The target is a poly A polymerase head domain-containing protein from Desulfobacterales, or possibly one domain of it: MYLASLLTDPKFVQPVERFFHHADIRGALNLLQDRLPASARILVVGGALRNLFIEVLHGRAPVTRDIDIFVDGLDSGFPLGSLLQDQQFERTDLKGVRWYPRGLDLAYDIGVLADFLVIRHGHLEPIPENLLTGIDFSMNAILYDPQHQRLMERGCTAAIRDRMIDFNSRIIPDKRLMAYRILLMGHKTGFIFSEPVFQYVRNRLALETLTELKRLFTTKIGKTKAAIIMESYTRLCRFHSYENYRVAHHSDNKRG

The starting design is a 63-residue minibinder: MTFDELLDLVDEYDFIYQVYETLDGETIVIVIIPIENGQITLYVYFDKDGTLVDIDAPVTYDD

Structure prediction before any mutation:
Amino acid sequence: MYLASLLTDPKFVQPVERFFHHADIRGALNLLQDRLPASARILVVGGALRNLFIEVLHGRAPVTRDIDIFVDGLDSGFPLGSLLQDQQFERTDLKGVRWYPRGLDLAYDIGVLADFLVIRHGHLEPIPENLLTGIDFSMNAILYDPQHQRLMERGCTAAIRDRMIDFNSRIIPDKRLMAYRILLMGHKTGFIFSEPVFQYVRNRLALETLTELKRLFTTKIGKTKAAIIMESYTRLCRFHSYENYRVAHHSDNKRG
Amino acid sequence: MTFDELLDLVDEYDFIYQVYETLDGETIVIVIIPIENGQITLYVYFDKDGTLVDIDAPVTYDD
């Protein structure tokens, strides 16, 4: 449906470039780049860029706490942790690392592009266009290449303009809290769910009782956030169909 | 081998693993298997009917 395209409109490009020219962010990216092979490049994707676009289009955005990175030009299985031995980092799934640069309240989630599951499962060439097909939601399907100053998207501006949370990737992590993450994203953005997302959340969480869900969420994210997510879930469940959900949210969209 | 049999083996050996699914009902299980000087990353693919259709097991060595 959507294709990857270069985004050149200064309305979007300038805020992205300003964000990545901040000394602390630029310094962290330079530290990483200096430790990588010369043939490797950093590709920034997802939520940090989405939040910049929400601010551009709607005037207020969620707080950015993570920067998601894929490194192009590394062999499968490259040991990212070896680059960060003098740094605070932790290993993540699929050979990735979560890096906490000193002096920043930002975490960097770093993965090797060749190991990205959509690339491997689809036997795809490890290029930016194919990376974008594997990004979770269309509102996050955006990529910035700081070395070449190229900004690319796959339906991101349309999704954000429509205030829609919709799947972009065909591959979804089956982590117990993925549905909770979707509910939290809906709460933070105020965006409406597409029908596939609406059904996914309801179907995944219906496998457990409300008591079990509340306990799980409280353990993972604390009592206050768990209460917010549980309220969002129960409200979502009151709709008999997606059509009823959309009618109710058509009125709500006029308020955003 | 079935999805449940795979998870039983993974749990028996206490390997780190992750499960992914596609919107079409396919399942992907990724298992990290330590070896002497590195690890095997096992990618196990199940179709929508739960039938194992592919395995890929790249090896990564420590520095």

At the site, the binder's first strand and following loop form backbone hydrogen bonds with target Arg170, Ile172 and Asp174. Its sheet covers target Leu94, Leu117 and Ile171, beside the helix residues Arg120 and His121. All structures and outcomes here are computed, without experimental confirmation. Each mutant is built from, and compared with, the best design so far, called the incumbent.

Q: Does changing threonine 22 to isoleucine and tyrosine 43 to tryptophan improve predicted binding, or is it a liability?

A: It's a liability, and the starting design stays. Binder Tyr43 rests against target Leu117 and Arg120, while binder Thr22 only grazes the site. The mutant cannot be placed reliably. Tryptophan may be too bulky, but either change could be responsible.

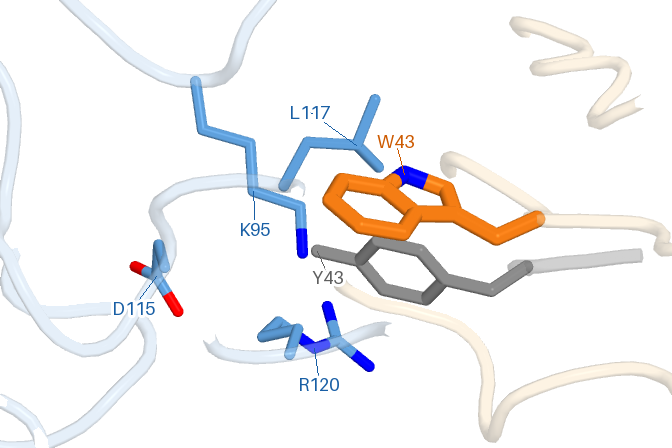
Tyrosine 43 (gray) to tryptophan (orange), with target Asp115, Leu117 and Arg120 in blue. The close-ups each come from a single predicted structure, whose polar contacts are dashed; the text follows the consensus of the predictions, so the two can differ.

Q: Does changing threonine 22 to isoleucine, leucine 23 to histidine and aspartate 24 to glutamate make modelled binding better?

A: No, it gets worse. Binder Leu23 lies against target Phe167 and Arg170, and binder Asp24 forms a salt bridge with that arginine. No dependable pose emerges, perhaps because the loop's fit is disturbed, though Ile22 is common to both losses so far.

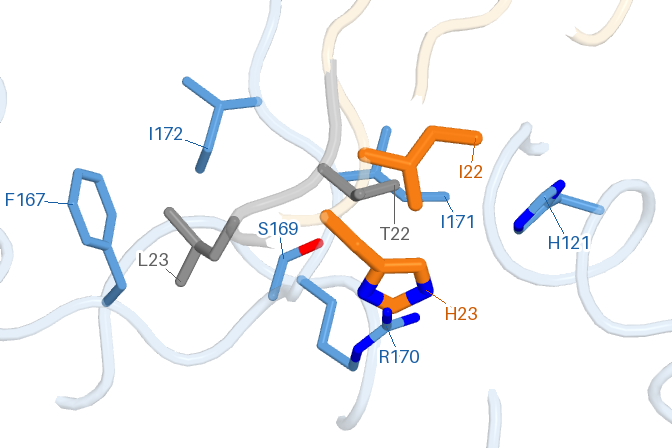
Leucine 23 to histidine and threonine 22 to isoleucine, overlaid on the earlier pose near target Phe167, Arg170 and Ile171.

Q: True or false: after changing tyrosine 45 to phenylalanine and proline 58 to valine, predicted binding falls below the incumbent's.

A: False; it is far better, and this mutant becomes the incumbent. Binder Phe45 still meets target His121, and Val58 now lies against target Ser76. Binder Tyr43 and Thr60 gain hydrogen bonds to the backbone of target Asp115 and Gly77, respectively, though some contacts elsewhere disappear. Removing proline may let the fourth strand settle, but neither change is tested alone.

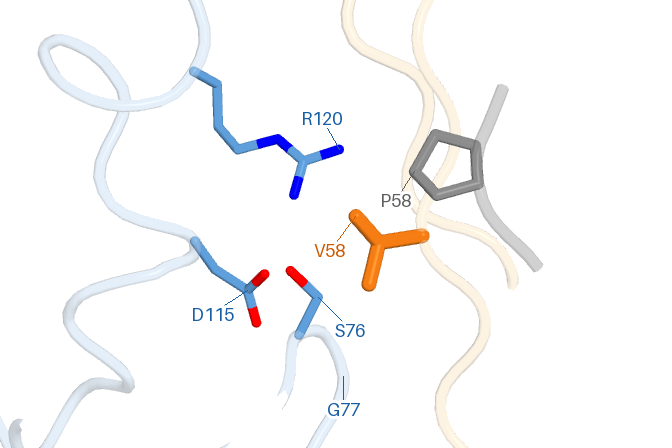
Proline 58 to valine, near target Ser76, Gly77 and Arg120.

Q: Does changing tyrosine 20 to phenylalanine and isoleucine 32 to phenylalanine compromise predicted binding?

A: Yes, it does. The binder's ring at 20 keeps target Leu117, Ile171 and Pro173, trading Ile172 for Leu94. Binder Phe32 only brushes target Leu94, which isoleucine had pressed against. Either change could account for the loss.

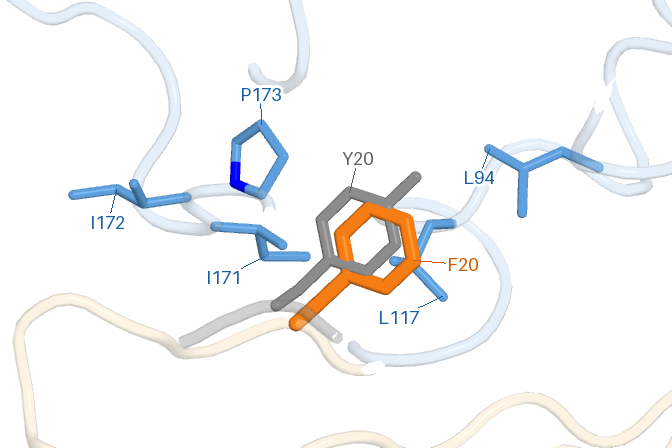
Tyrosine 20 to phenylalanine, among target Leu94, Leu117, Ile171 and Pro173.

Q: What would you expect from changing tyrosine 20 to arginine, leucine 23 to valine and aspartate 56 to glutamate?

A: Expect far weaker binding. The mutant has no reliable pose. Arginine at 20 would bring charge into the target's nonpolar patch, a plausible cause. The other changes could also upset contacts with target Arg170 and Arg120.

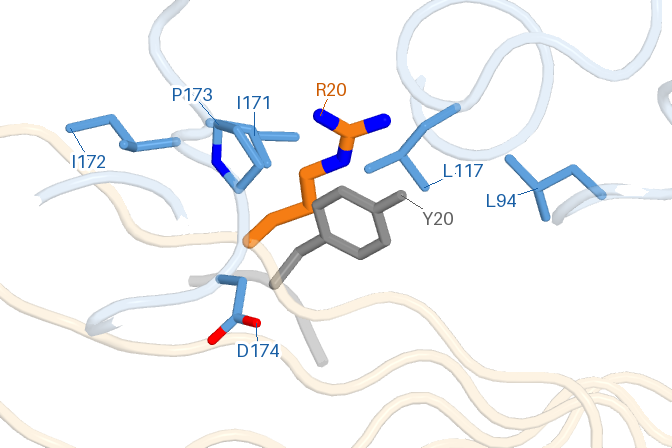
Tyrosine 20 to arginine, near target Leu117, Ile171 and Pro173.

Q: Would changing isoleucine 28 to valine, aspartate 56 to glutamate and valine 59 to isoleucine count as affinity maturation?

A: No, predicted affinity erodes sharply. Binder Ile28 nestles against target Leu117, His121 and Ile171, and binder Asp56 pairs with target Arg120, while position 59 makes little contact. These conservative changes leave no trustworthy pose, suggesting that side-chain length matters at 28 or 56.

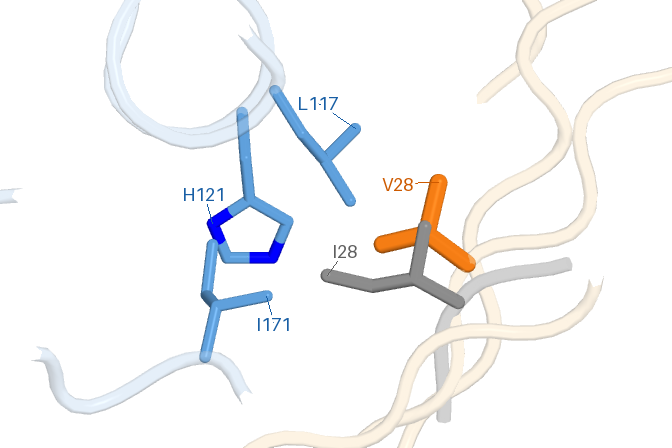
Isoleucine 28 to valine, beside target Leu117, His121 and Ile171.

Q: Is changing tyrosine 20 to aspartate, aspartate 24 to tyrosine and isoleucine 28 to valine an improvement or a liability?

A: It's a severe predicted liability. The changes remove nonpolar bulk facing target Leu117 and Ile171, along with an acidic partner of target Arg170. With no convincing pose, their effects cannot be separated.

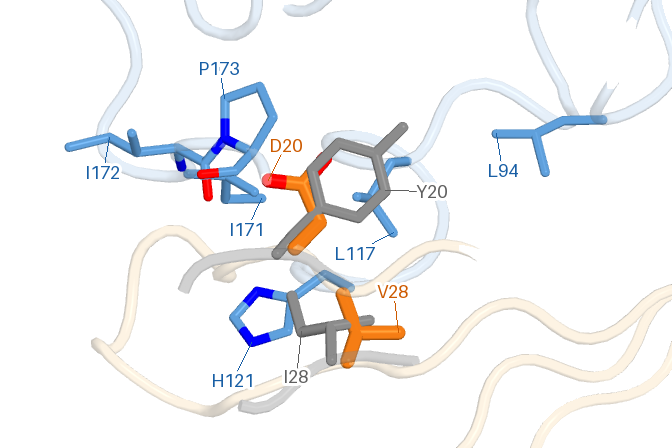
Tyrosine 20 to aspartate and isoleucine 28 to valine, overlaid on the earlier pose near target Leu117 and Ile171.

Q: Does changing glutamate 21 to methionine, tyrosine 43 to lysine and phenylalanine 45 to glutamine make modelled binding better?

A: No, it is far worse, and the pose is uncertain. Methionine cannot keep binder Glu21's salt bridge with target Arg204. The other changes remove two rings from the target helix and could put lysine near its positively charged Arg120. All three may contribute.

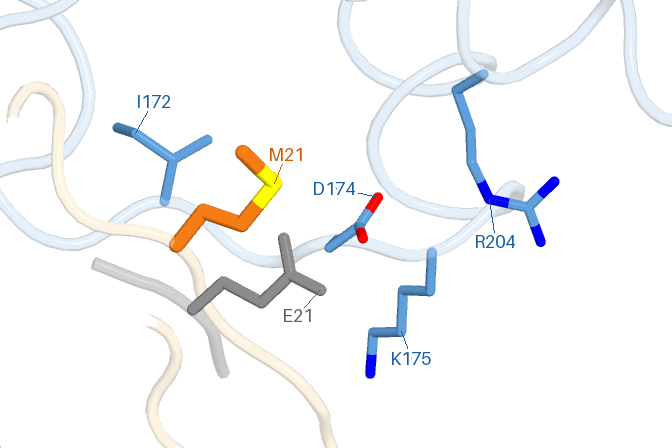
Glutamate 21 to methionine, near target Ile172, Asp174 and Arg204.

Q: True or false: after changing isoleucine 32 to phenylalanine alone, predicted binding falls below the incumbent's.

A: True. Binder Phe32 loses target Leu94 and finds no steady partner, and binder Val19 loses its backbone hydrogen bond with target Asp174. The larger ring apparently unsettles the neighboring strand. This change could explain the earlier loss when it was paired with Phe20.

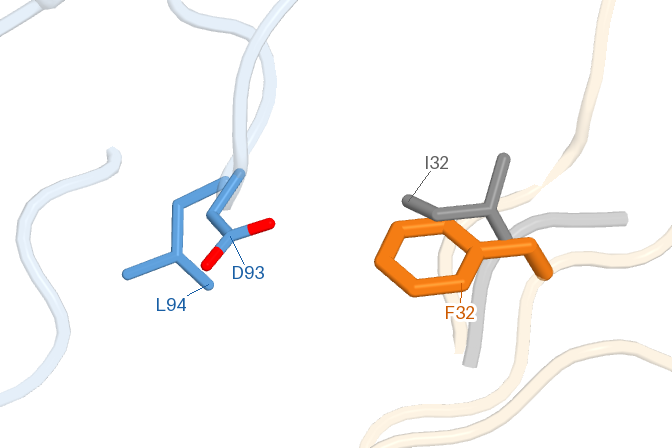
Isoleucine 32 to phenylalanine, near target Asp93 and Leu94.

Q: Does changing glutamate 21 to phenylalanine, glutamate 26 to serine and valine 58 to arginine compromise predicted binding?

A: Yes, badly. The mutant cannot be positioned with confidence. It gives up the acid that pairs with target Arg204 and puts a long, charged side chain where valine met target Ser76. Binder Glu26 makes only glancing contact in this incumbent, so it seems a less likely cause.

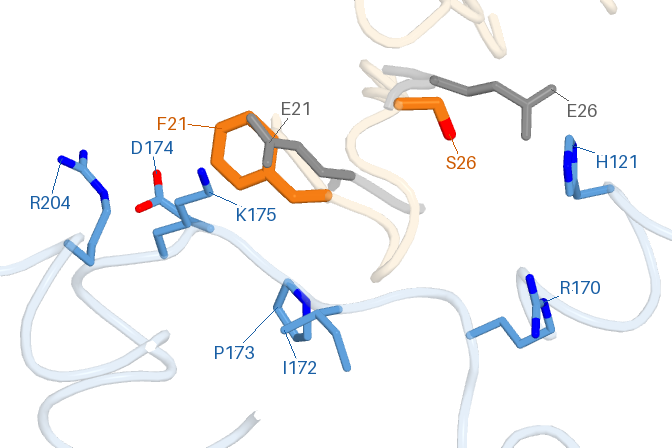
Glutamate 21 to phenylalanine and glutamate 26 to serine, near target His121, Arg170 and Arg204.

Q: What would you expect from changing tyrosine 20 to phenylalanine, aspartate 54 to arginine and aspartate 62 to tyrosine?

A: Expect stronger binding; all three changes carry forward. Binder Phe20 keeps tyrosine's contacts, so the hydroxyl looks dispensable. Where binder Asp54 scarcely reached target His123, the longer arginine lies against it and forms hydrogen bonds with it and with the backbone of target Arg120 and His121. Binder Tyr62 replaces a salt bridge to target Arg91 with packing. The gain belongs to the set.

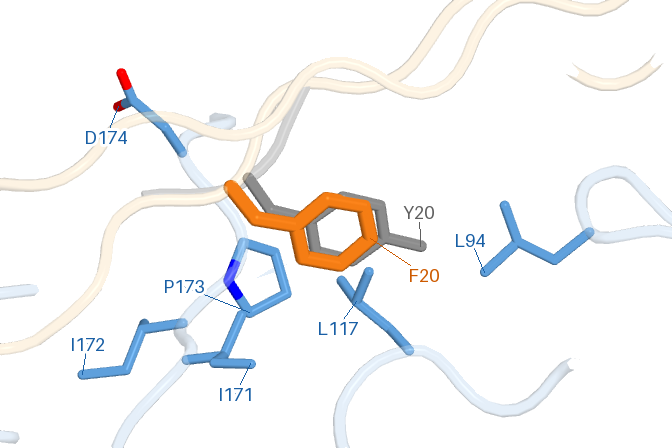
Tyrosine 20 to phenylalanine, among target Leu117, Ile171, Ile172 and Pro173.

Q: Would changing isoleucine 28 to arginine, isoleucine 30 to tyrosine and threonine 41 to tyrosine mature affinity?

A: No, predicted affinity drops steeply. Both binder isoleucines cover target Leu117, whereas Thr41 only skims target Lys95. Charge and extra bulk probably fit this nonpolar center poorly, though there is no reliable pose to show it.

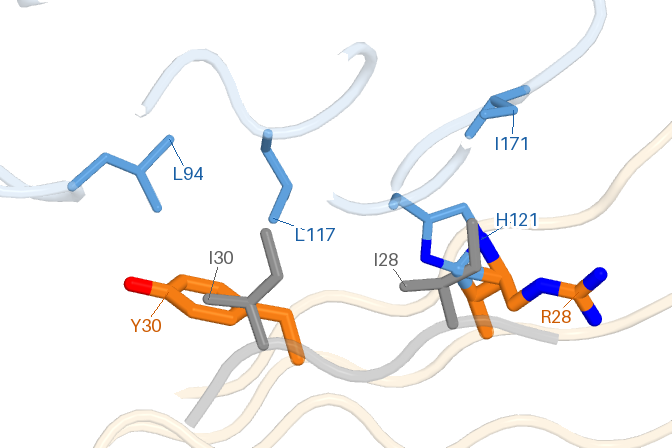
Isoleucine 30 to tyrosine and isoleucine 28 to arginine, near target Leu94, Leu117 and Ile171.

Q: Does changing glutamine 39 to lysine improve predicted binding, or is it a liability?

A: It improves it, making this mutant the incumbent. Glutamine brushes target Lys95, while lysine brushes target Thr92 and Asp93. A positive charge near that aspartate may help, but such faint contacts do not really explain the gain.

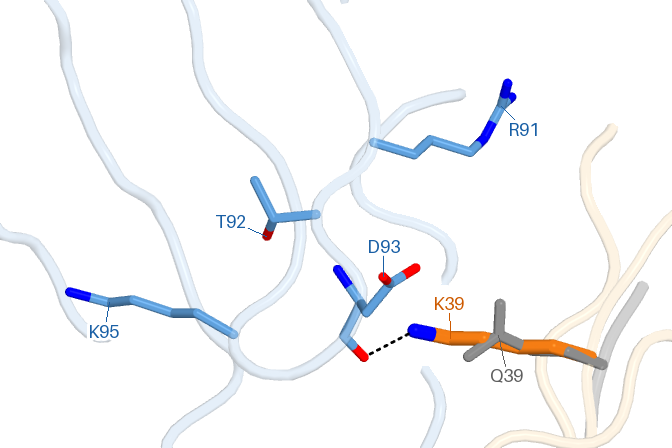
Glutamine 39 to lysine, near target Thr92, Asp93 and Lys95.

Q: Does changing threonine 51 to isoleucine, valine 59 to isoleucine and aspartate 63 to asparagine make modelled binding better?

A: No, it stays about the same, and the incumbent is kept. Binder position 51 has no steady target partner, and 59 and 63 touch only lightly before and after. Tolerance of Ile59 suggests that its earlier companions, Val28 and Glu56, are likelier causes of that mutant's decline.

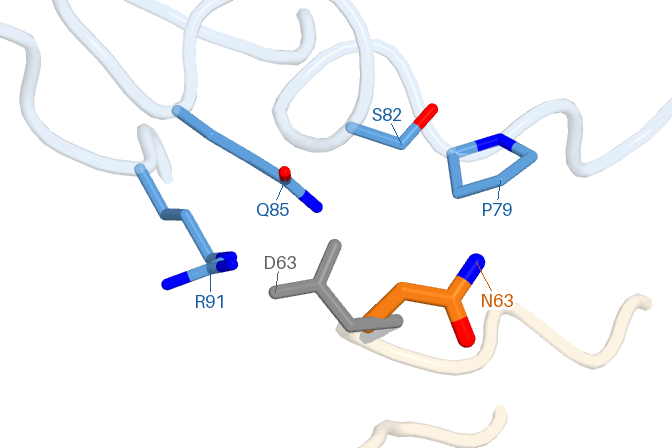
Aspartate 63 to asparagine, near target Ser82, Gln85 and Arg91.

Q: True or false: after changing tyrosine 62 to alanine, predicted binding falls below the incumbent's.

A: True. Alanine loses the ring's contact with target Arg91, and binder Ile32 parts from target Asp93. A new salt bridge from binder Asp63 to target Arg91 does not make up the difference. The ring appears useful, although this comparison does not rank it against the original aspartate.

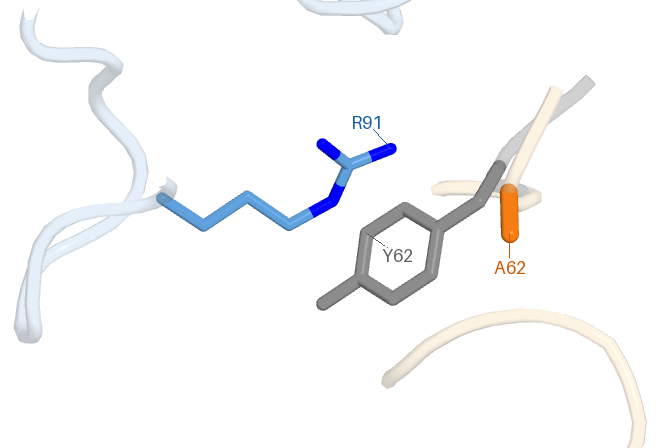
Tyrosine 62 to alanine, beside target Arg91.

Q: Does changing glutamine 18 to glutamate compromise predicted binding?

A: No, it roughly matches the incumbent, which stays. Both side chains rest against target Leu94 and Lys175, and glutamate adds a salt bridge with the lysine. The attraction may merely repay the cost of stripping water from the charges.

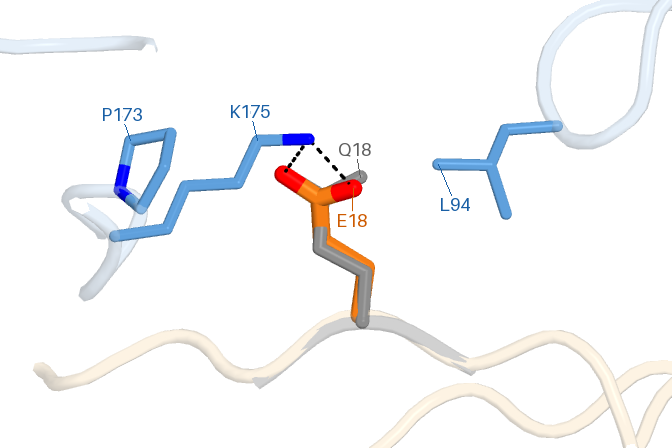
Glutamine 18 to glutamate, near target Leu94 and Lys175.

Q: What would you expect from changing isoleucine 32 to asparagine, aspartate 56 to histidine and valine 58 to arginine?

A: Expect much weaker binding. No dependable pose emerges. Histidine cannot replace binder Asp56's salt bridge with target Arg120, and arginine at 58 might be repelled by that same residue. Binder Ile32's contact with target Asp93 is also at risk, so the cause remains open.

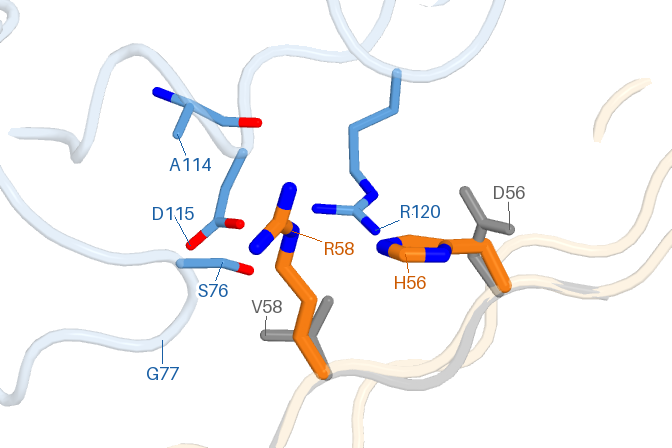
Valine 58 to arginine and aspartate 56 to histidine, overlaid on the earlier pose near target Ser76, Asp115 and Arg120.

Q: Would changing glutamine 18 to phenylalanine, threonine 22 to tryptophan and glutamate 26 to lysine count as affinity maturation?

A: No, predicted affinity erodes greatly, and the placement is unreliable. In the incumbent, binder Glu26 forms a hydrogen bond with target His121. Reversing its charge near target Arg170 may hurt, as may crowding two large rings onto the binder's first strand.

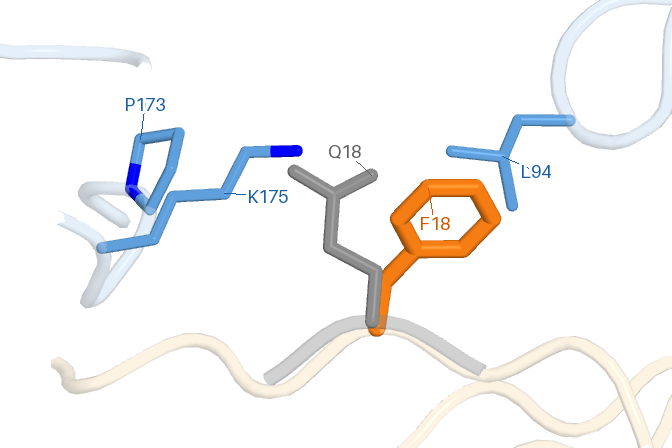
Glutamine 18 to phenylalanine, overlaid on the earlier pose near target Leu94, Pro173 and Lys175.

The best design overall carries Phe20, Lys39, Phe45, Arg54, Val58 and Tyr62. It has a confidently modelled interface and is predicted to bind far better than the starting design.

Its sequence is: MTFDELLDLVDEYDFIYQVFETLDGETIVIVIIPIENGKITLYVFFDKDGTLVRIDAVVTYYD

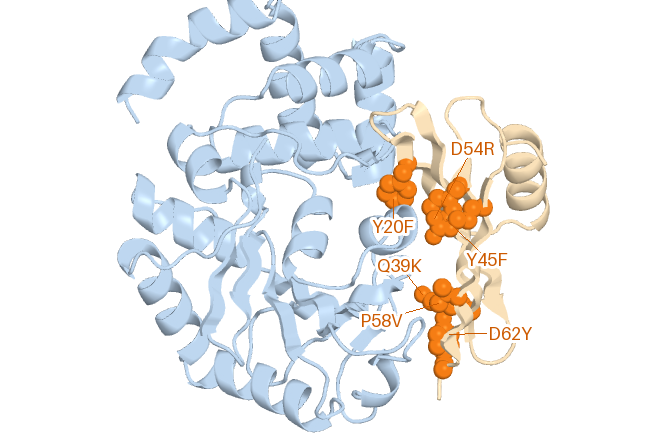
The final complex, with the target pale blue, the binder pale orange and side chains that differ from the start as orange spheres.

For this target, the predictions favor a binder strand and loop that pair with the backbone of target Arg170, Ile172 and Asp174. Next to them they favor a nonpolar center over target Leu94, Leu117 and Ile171, with an aromatic ring at binder position 20 and isoleucines at 28 and 30. Rings at binder positions 43 and 45 cover the target helix, and valine at 58 is favored over proline, at least together with Phe45.

Around that center, the favored design has acids at 21, 24 and 56, facing target Arg204, Arg170 and Arg120, respectively. It also has glutamate at 26 for target His121 and a long hydrogen-bond donor at 54 for target His123. These preferences rest on contacts and grouped changes. Single changes support lysine over glutamine at 39, tyrosine over alanine at 62 and isoleucine over phenylalanine at 32.

The predictions disfavor mutants that put charge in the nonpolar center, resize its isoleucines, remove the acids facing target arginines or place arginine at 58. An extra salt bridge at the rim does not necessarily improve predicted binding.